# Mutating a nanobody against an NTF2 family protein

The starting design is a 118-residue nanobody with no reliably predicted way of sitting on its target, a nuclear transport factor 2 (NTF2) family protein from Cytophagales.

Target: MKLLLLVATTTLLSLLARPARAQNPTPEQLVQQQVDGWNAHDAAAFAAPYADTTALYIYPNQVLKRFKTHDDLQAYYASLFKANPRLHCEVANKMVLKNTVILHEKITGLANRPDSQSLVIYRVEQGKIVSVRFVLD

Starting design: EVQLQESGGGLVQAGGSLRLSCAASGSLDIFDLMGWYRQAPGKQREVVAVINRGGRTKYVDSVKGRFTISRDNAKNTVYLQMNSLKPEDTAVYYCNVRYSSPRFPDEWGKGTLVTVSS

The predicted pose of the binder on its target:
Amino acid sequence: MKLLLLVATTTLLSLLARPARAQNPTPEQLVQQQVDGWNAHDAAAFAAPYADTTALYIYPNQVLKRFKTHDDLQAYYASLFKANPRLHCEVANKMVLKNTVILHEKITGLANRPDSQSLVIYRVEQGKIVSVRFVLD
Amino acid sequence: EVQLQESGGGLVQAGGSLRLSCAASGSLDIFDLMGWYRQAPGKQREVVAVINRGGRTKYVDSVKGRFTISRDNAKNTVYLQMNSLKPEDTAVYYCNVRYSSPRFPDEWGKGTLVTVSS
């Protein structure tokens, strides 16, 4: 009886300790999801880790674009991917501290534009990317 | 979303001058490159002149010495001064801006017609 109760409680605790949807992606995983979506040219996959409203900045706080809805963000990048079928992002370096992810991104495949690099600062709140800041060279 | 409004096009005789203006709805500081392109009937759009964030300019050979690109950051406006106009300069002229971030496509104006008569 003691051994059966220990086996039952261990199994029950293991089931309770493994909540399927309670595991939130880390900030690093959210940022990697949108890199993967970019490289797949998949606007829905790219947009999925973004908040309903997201702002993009030139570092530190110059507003580059504010998306009013998640659909606006997704539609914008759908158009970008369609127009640039060779678009690619290489992550040369990554730094993570709590809710902040910084990527050294190398972008290739934009028509009529040279390859470019930037440091990109992602801020994550409540399991979503809420802001992106581009550091100019 | 930045909006661009071109003005200053029109009909002018050969040897004449026009000044094109491109007013942006927001700060020019978010752009790496700004410029003017043109499209003549039956031809592809071609670059005419560009100016970068640092103020460096480049021109297509056919307009060098005749055209001058400039900008006024206080007015969020890019200019094309066109002097010694020739009939071959007849085209629709488009303002273009390129965002500093490679994640954004260029923005284009709707165009302004320049007609140079002989």
């Amino acid at each position: 009886m003691k051994l059966l109760l220990l086996v039952a409680t261990t199994t029950l605790l293991s089931l309770l300790a493994r909540p399927a949807r309670a595991q939130n992606p880390t900030p690093e995983q959210l940022v990697q999801q949108q890199v993967d979506g970019w490289n797949a040219h998949d606007a829905a996959a790219f947009a999925a880790p973004y908040a309903d409203t997201t702002a993009l900045y030139i570092y530190p706080n110059q507003v580059l674009k504010r998306f009013k809805t998640h659909d606006d963000l997704q539609a914008y990048y759908a158009s970008l991917f369609k127009a640039n079928p060779r678009l690619h992002c290489e992550v040369a370096n990554k730094m993570v501290l709590k809710n902040t992810v910084i990527l050294h991104e190398k972008i290739t495949g934009l028509a009529n534009r040279p390859d470019s690099q930037s440091l990109v600062i992602y801020r994550v709140e409540q399991g979503k990317i809420v802001s992106v800041r581009f550091v100019l060279d | 979303e930045v909006q661009l409004q071109e003005s200053g096009g029109g009909l002018v005789q050969a040897g004449g001058s026009l000044r094109l203006s491109c007013a942006a709805s927001g700060s020019l500081d978010i752009f790496d490159l700004m410029g003017w392109y043109r499209q003549a009937p039956g031809k592809q759009r071609e670059v005419v002149a560009v100016i970068n964030r640092g103020g460096r300019t480049k021109y297509v050979d056919s307009v060098k010495g005749r055209f001058t690109i400039s900008r006024d950051n206080a007015k969020n406006t890019v200019y094309l001064q066109m002097n010694s106009l020739k009939p071959e300069d007849t085209a629709v002229y488009y303002c273009n801006v390129r965002y500093s971030s490679p994640r954004f496509p260029d923005e284009w104006g709707k165009g302004t017609l320049v007609t140079v008569s002989s």

All structures and outcomes here are computed, not measured. Numbering runs sequentially along each chain, without an antibody scheme, and residues are the binder's unless marked as the target's.

## Tyr99 to Asp, Ser100 to Asp, Phe104 to Tyr

Do these mutations in CDR3, the third binding loop, improve the fit?

Result: No, predicted binding worsens. Neither design settles into a clear position, so contacts cannot explain why.

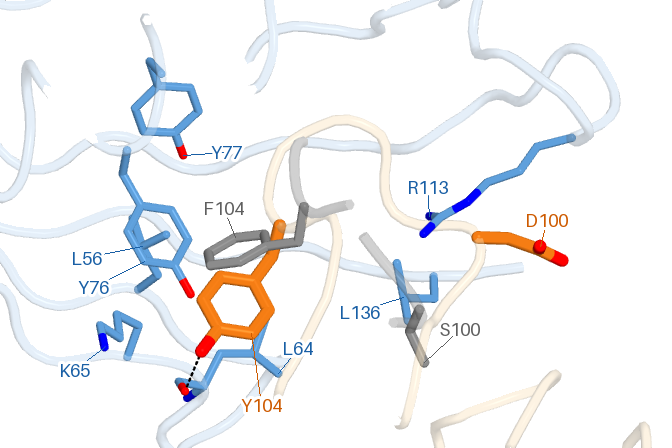
Phe104 to Tyr and Ser100 to Asp near target Tyr76 and Arg113, with old side chains gray, new ones orange and target residues blue. These views use one predicted model apiece and draw its polar contacts as dashes; the text goes by what most predictions agree on, which may be fewer bonds.

## Pro102 to Ile, Arg103 to Met, Pro105 to Lys

How does this CDR3 variant rank against the start?

Result: Below it in predicted binding. Its placement remains uncertain, though losing both prolines may loosen the loop.

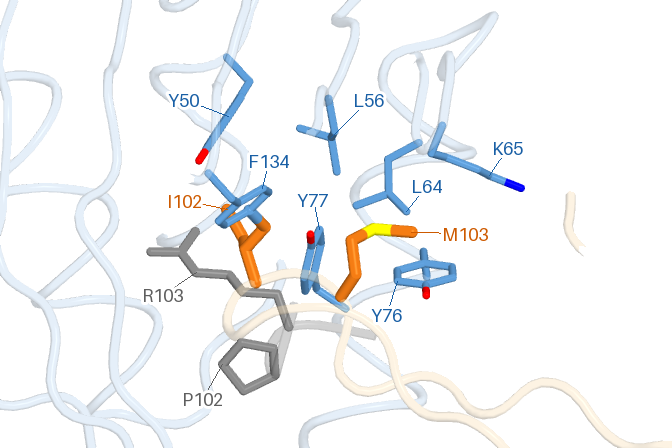
Arg103 to Met and Pro102 to Ile near target Tyr77 and Phe134.

## Leu28 to Ile, Arg103 to Lys, Phe104 to Ala

Position 28 is in CDR1, the others in CDR3. Does this variant at least match the start?

Result: Yes, its predicted binding is far better, making it the best design so far.

A defined interface appears. Lys103 forms a salt bridge with target Glu105, hydrogen-bonds to target Gln34 and Tyr122, and lies against target Trp38 and Phe134, while its backbone bonds to target Tyr77. Ala104 also meets target Phe134; Ile28 makes no lasting contact. Lysine plausibly suits this aromatic pocket with polar partners for its tip, but no mutation is tested alone.

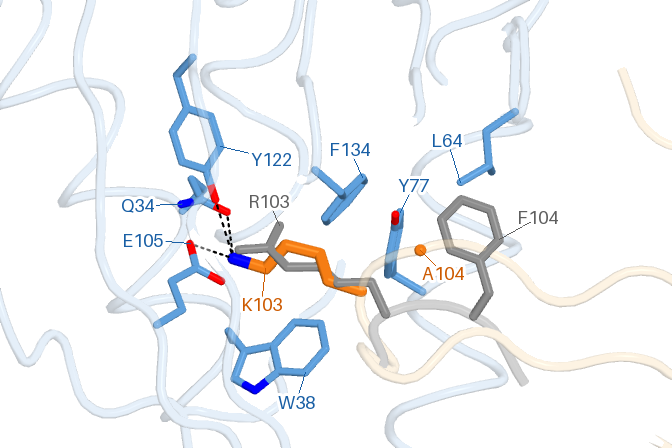
Arg103 to Lys and Phe104 to Ala near target Trp38, Glu105 and Phe134.

## Lys103 to Asp, Ala104 to Lys

Is the target held less tightly after changing the pocket lysine and its neighbor?

Result: Yes, far less tightly in the prediction. The defined placement is lost, perhaps because target Glu105 repels aspartate and lysine crowds alanine's spot.

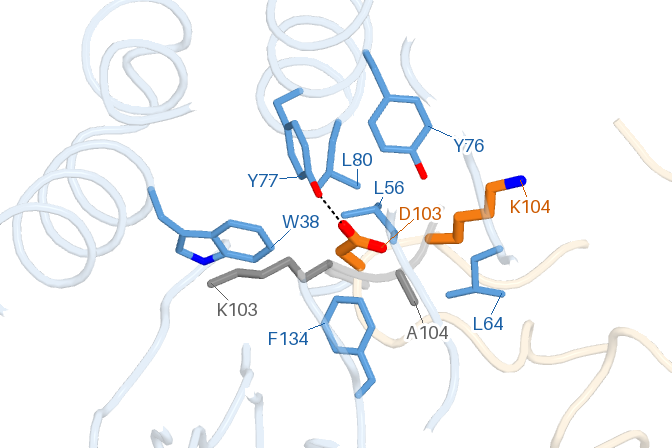
Lys103 to Asp and Ala104 to Lys near target Trp38 and Phe134.

## Ser100 to His, Pro105 to Ser

Ser100's backbone bonds to target Ser116, while Pro105 nestles among target Leu56, Leu64, Lys65, Phe67 and Tyr76. Does replacing them improve complementarity?

Result: No, predicted binding worsens sharply. His100 reaches target Leu136 and Asp137, but Ser105 keeps only target Tyr76. Leaving that largely hydrophobic patch is a likely cost.

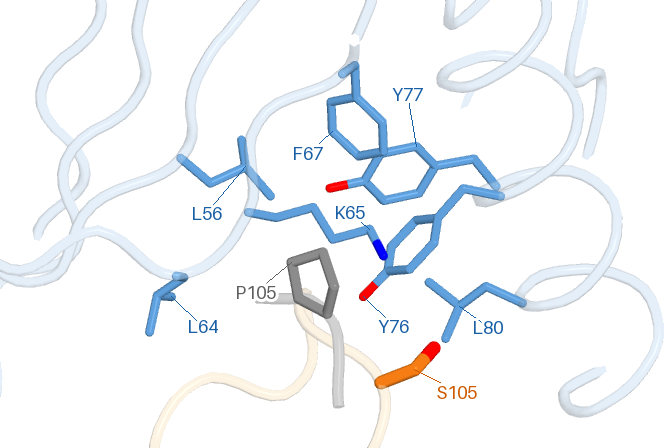
Pro105 to Ser near target Leu56, Phe67 and Tyr76.

## Arg53 to Gly, Ser100 to Arg, Lys103 to Gly, Pro105 to Arg

Arg53 in CDR2 grazes target Asp137; the others engage target Ser116, the pocket and the patch. Where does this variant rank?

Result: Far below the best design so far in predicted binding. It has no dependable placement, probably because glycine empties the pocket and arginine suits the patch poorly.

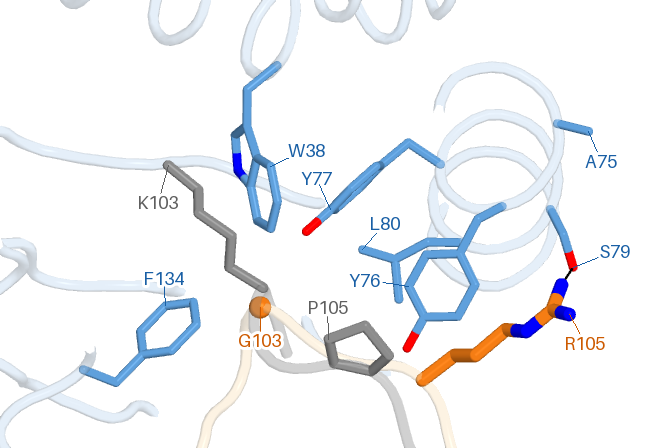
Lys103 to Gly and Pro105 to Arg near target Trp38 and Tyr76.

## Asp32 to Gly, Pro102 to Lys, Pro105 to Glu, Glu107 to Trp

Pro102 rests against target Trp38, Ile107 and Leu110, and Pro105 covers the patch. Asp32 (CDR1) and Glu107 (CDR3) skim target Arg113 and Leu64, respectively. Does this variant hold its own?

Result: No, predicted binding falls far short. No clear arrangement emerges, possibly because charges replace prolines on greasy surfaces.

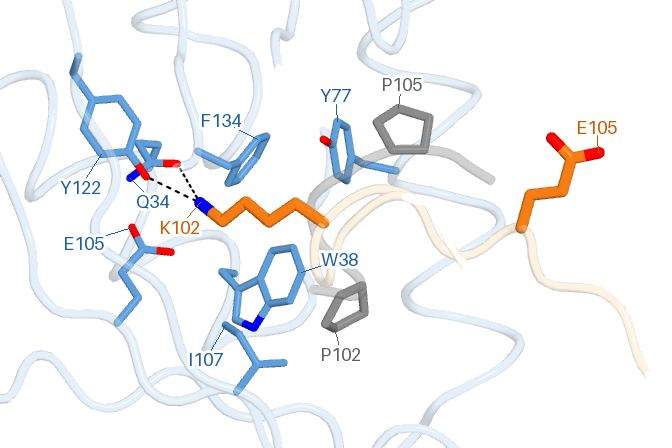
Pro102 to Lys and Pro105 to Glu near target Trp38 and Ile107.

## Ser27 to Val, Arg98 to Trp

Ser27 in CDR1 has no consistent partner, and Arg98 in CDR3 lies against target Arg113. Do these mutations loosen the grip?

Result: No, predicted binding tightens, and both are carried forward.

Trp98 contacts target Leu80 and Arg113, while Val27 touches target Gln62 and bonds to it through the backbone. Relieving repulsion between the arginines probably helps, though either mutation could contribute.

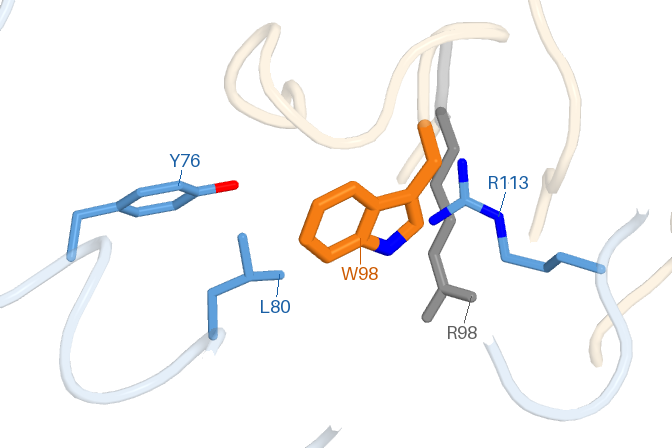
Arg98 to Trp near target Leu80 and Arg113.

## Asp32 to Gly, Ser100 to Asn, Pro105 to Phe, Asp106 to Tyr

Asp32 now forms a salt bridge with target Arg113, Ser100 still bonds to target Ser116, and Pro105 and Asp106 both engage target Tyr76. Does replacing them improve the fit?

Result: No, predicted binding is much worse, with no trustworthy placement. The aromatic rings may be too bulky, and glycine cannot keep the salt bridge.

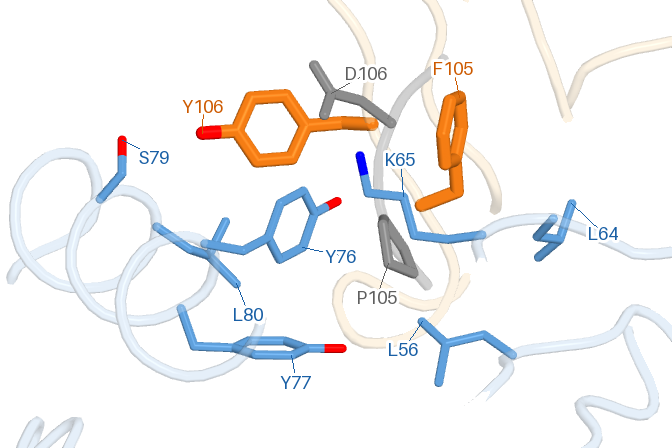
Pro105 to Phe and Asp106 to Tyr near target Leu56 and Tyr76.

## Tyr99 to Pro, Ser100 to Arg, Ser101 to Asp, Glu107 to Arg

Tyr99 leans on target Ile58, Leu64 and Leu136, Ser100 bonds to target Ser116, and Ser101 and Glu107 make only glancing contact. How does this CDR3 variant rank?

Result: Above the best design so far in predicted binding, so it takes over.

Pro99 retains target Leu64 and a backbone bond to target Arg113. Arg100 bonds to target Asp137's backbone, Asp101 bonds to target Ser118 and touches target Phe134, and Arg107 meets target Leu64. These gains may outweigh placing Asp101 and Arg107 near like charges, target Glu105 and Lys65.

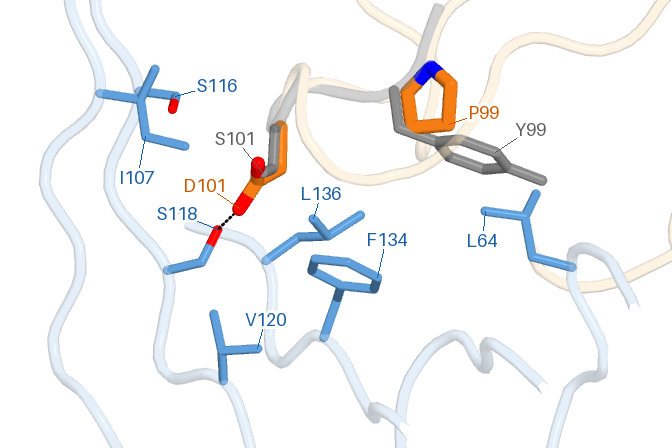
Ser101 to Asp and Tyr99 to Pro near target Leu64, Ser118 and Phe134.

## Asp32 to Asn, Leu33 to Phe, Pro99 to Ile, Asp101 to Asn

Asp32 and Pro99 engage target Arg113, which Leu33 in CDR1 only brushes, and Asp101 bonds to target Ser118. Is this variant at least as good?

Result: No, predicted binding falls short. Asn101 hydrogen-bonds to target Glu105 and Ile99 finds hydrophobic partners, but losing the Asp32 salt bridge and contacts from Glu1, Val2 and Val27 may cost more.

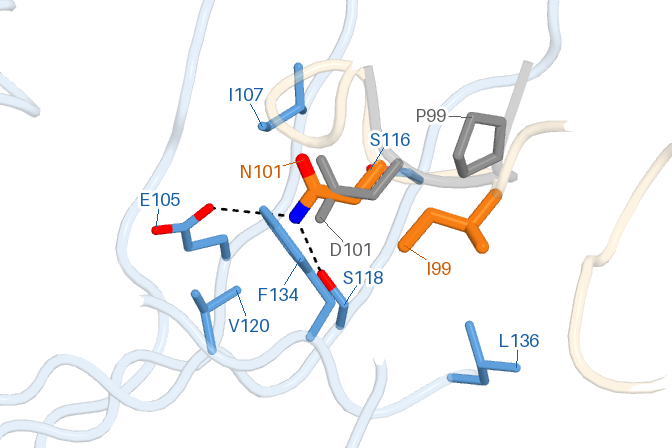
Asp101 to Asn and Pro99 to Ile near target Glu105, Ser118 and Phe134.

## Ile30 to Ser, Arg100 to Asp

Ile30 in CDR1 sits against target Ile58 and Leu136, and Arg100 bonds to target Asp137. Does replacing them weaken the hold?

Result: Yes, predicted binding is far weaker. Ser30 scarcely reaches those hydrophobic partners, and Asp100 instead makes a backbone bond to target Arg113. Lost packing and an acid near the target's acidic end may both hurt.

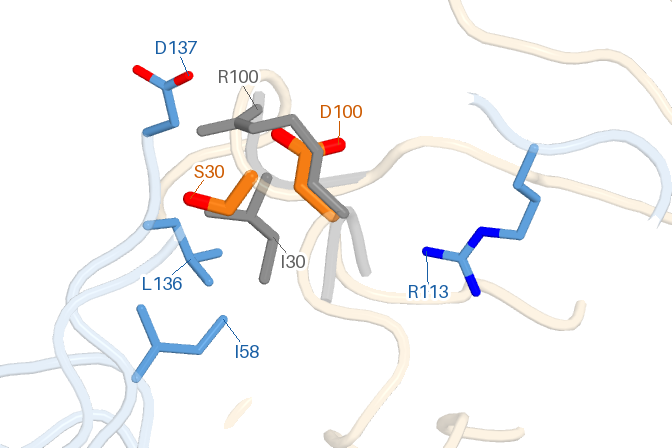
Arg100 to Asp and Ile30 to Ser near target Ile58, Leu136 and Asp137.

## Gly26 to Tyr, Val27 to Ile, Arg100 to Lys, Arg107 to Tyr

In CDR1, Val27 contacts target Gln62 and Gly26 grazes it; the arginines meet target Asp137 and Leu64. Do these mutations improve complementarity?

Result: No, predicted binding worsens greatly. Lys100 keeps its predecessor's bond and both tyrosines bond to the target backbone, but Ile27 disengages and Glu1 and Val2 lose contacts around target Val63. Extra bulk may displace the binder's N-terminus.

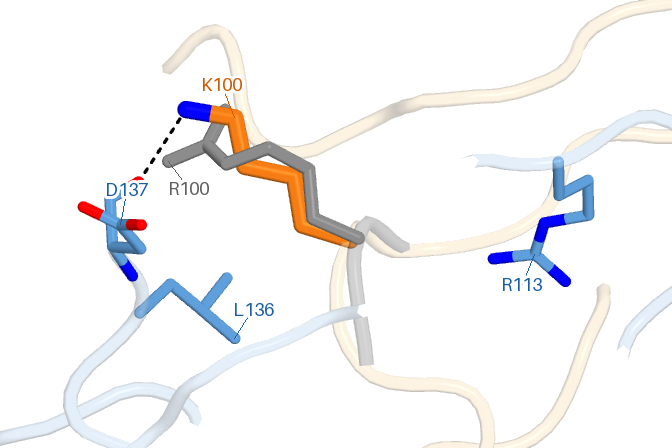
Arg100 to Lys near target Leu136 and Asp137.

## Val27 to Gln, Asp101 to Leu

Val27 touches target Gln62, and Asp101 bonds to target Ser118. Where does this variant rank?

Result: Far below the best design so far in predicted binding. Leu101 meets target Phe134 and Leu136, but that apparently cannot offset losing the hydrogen bonds to target Ser118 and Asp137 and the contact at position 27.

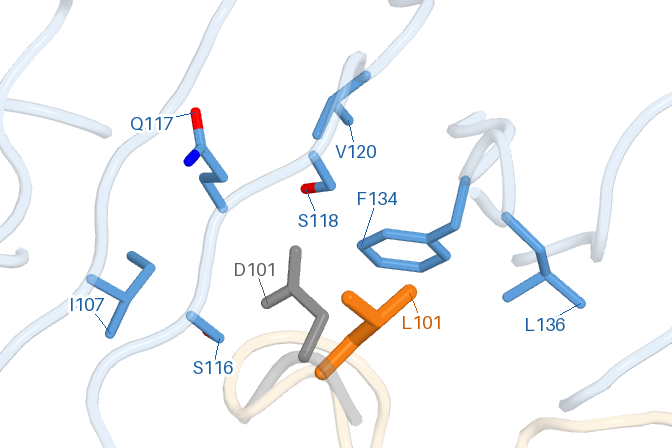
Asp101 to Leu near target Ser118, Phe134 and Leu136.

## Lys58 to His, Asp101 to Glu, Pro105 to Leu, Arg107 to Lys

Lys58 in CDR2 skims target Asn112; the others engage target Ser118, the patch and target Leu64. Does this variant match the best design so far?

Result: No, predicted binding falls far short. Glu101 lacks the bond to target Ser118, Leu105 shifts toward target Leu80, and Asp106 loses its bonds to target Tyr76. Shape seems to matter even when charge or greasiness is preserved.

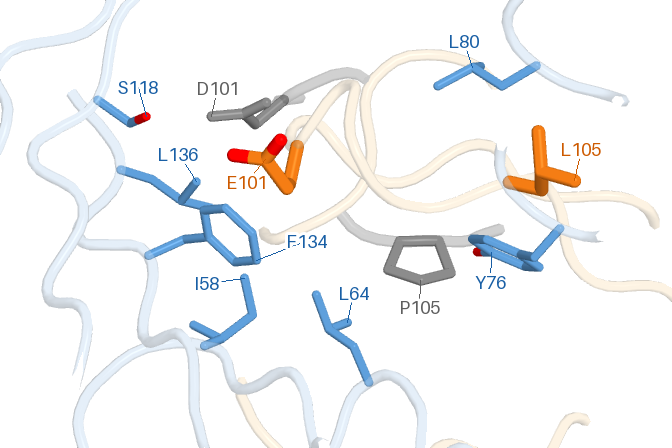
Pro105 to Leu and Asp101 to Glu near target Tyr76, Leu80 and Ser118.

## The final design and what this target wants

The overall best carries Val27, Ile28, Trp98, Pro99, Arg100, Asp101, Lys103, Ala104 and Arg107. It has a confidently modelled interface and far better predicted binding than the start.

Final design: EVQLQESGGGLVQAGGSLRLSCAASGVIDIFDLMGWYRQAPGKQREVVAVINRGGRTKYVDSVKGRFTISRDNAKNTVYLQMNSLKPEDTAVYYCNVWPRDPKAPDRWGKGTLVTVSS

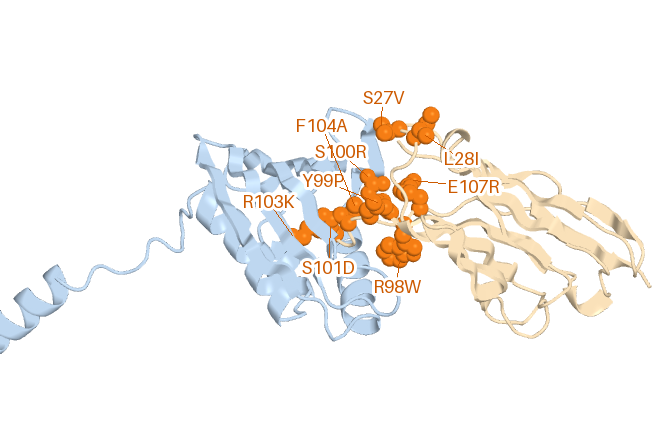
The final complex, with the target pale blue, the binder pale orange and mutated side chains as orange spheres.

The predictions favor an interface carried by CDR3: lysine at 103 reaching past aromatic residues to target Glu105, a small residue at 104, and prolines at 102 and 105 on hydrophobic surfaces. Around that core, they favor Trp98, Pro99 and Asp32 by target Arg113, hydrogen bonds from Arg100, Asp101 and Asp106, and nonpolar side chains at 27 and 30.

They disfavor replacing Lys103 or Pro105, placing an acid at 100, enlarging residue 101, or disturbing the binder's N-terminal contacts. Because the mutations come in groups, each preference remains an inference.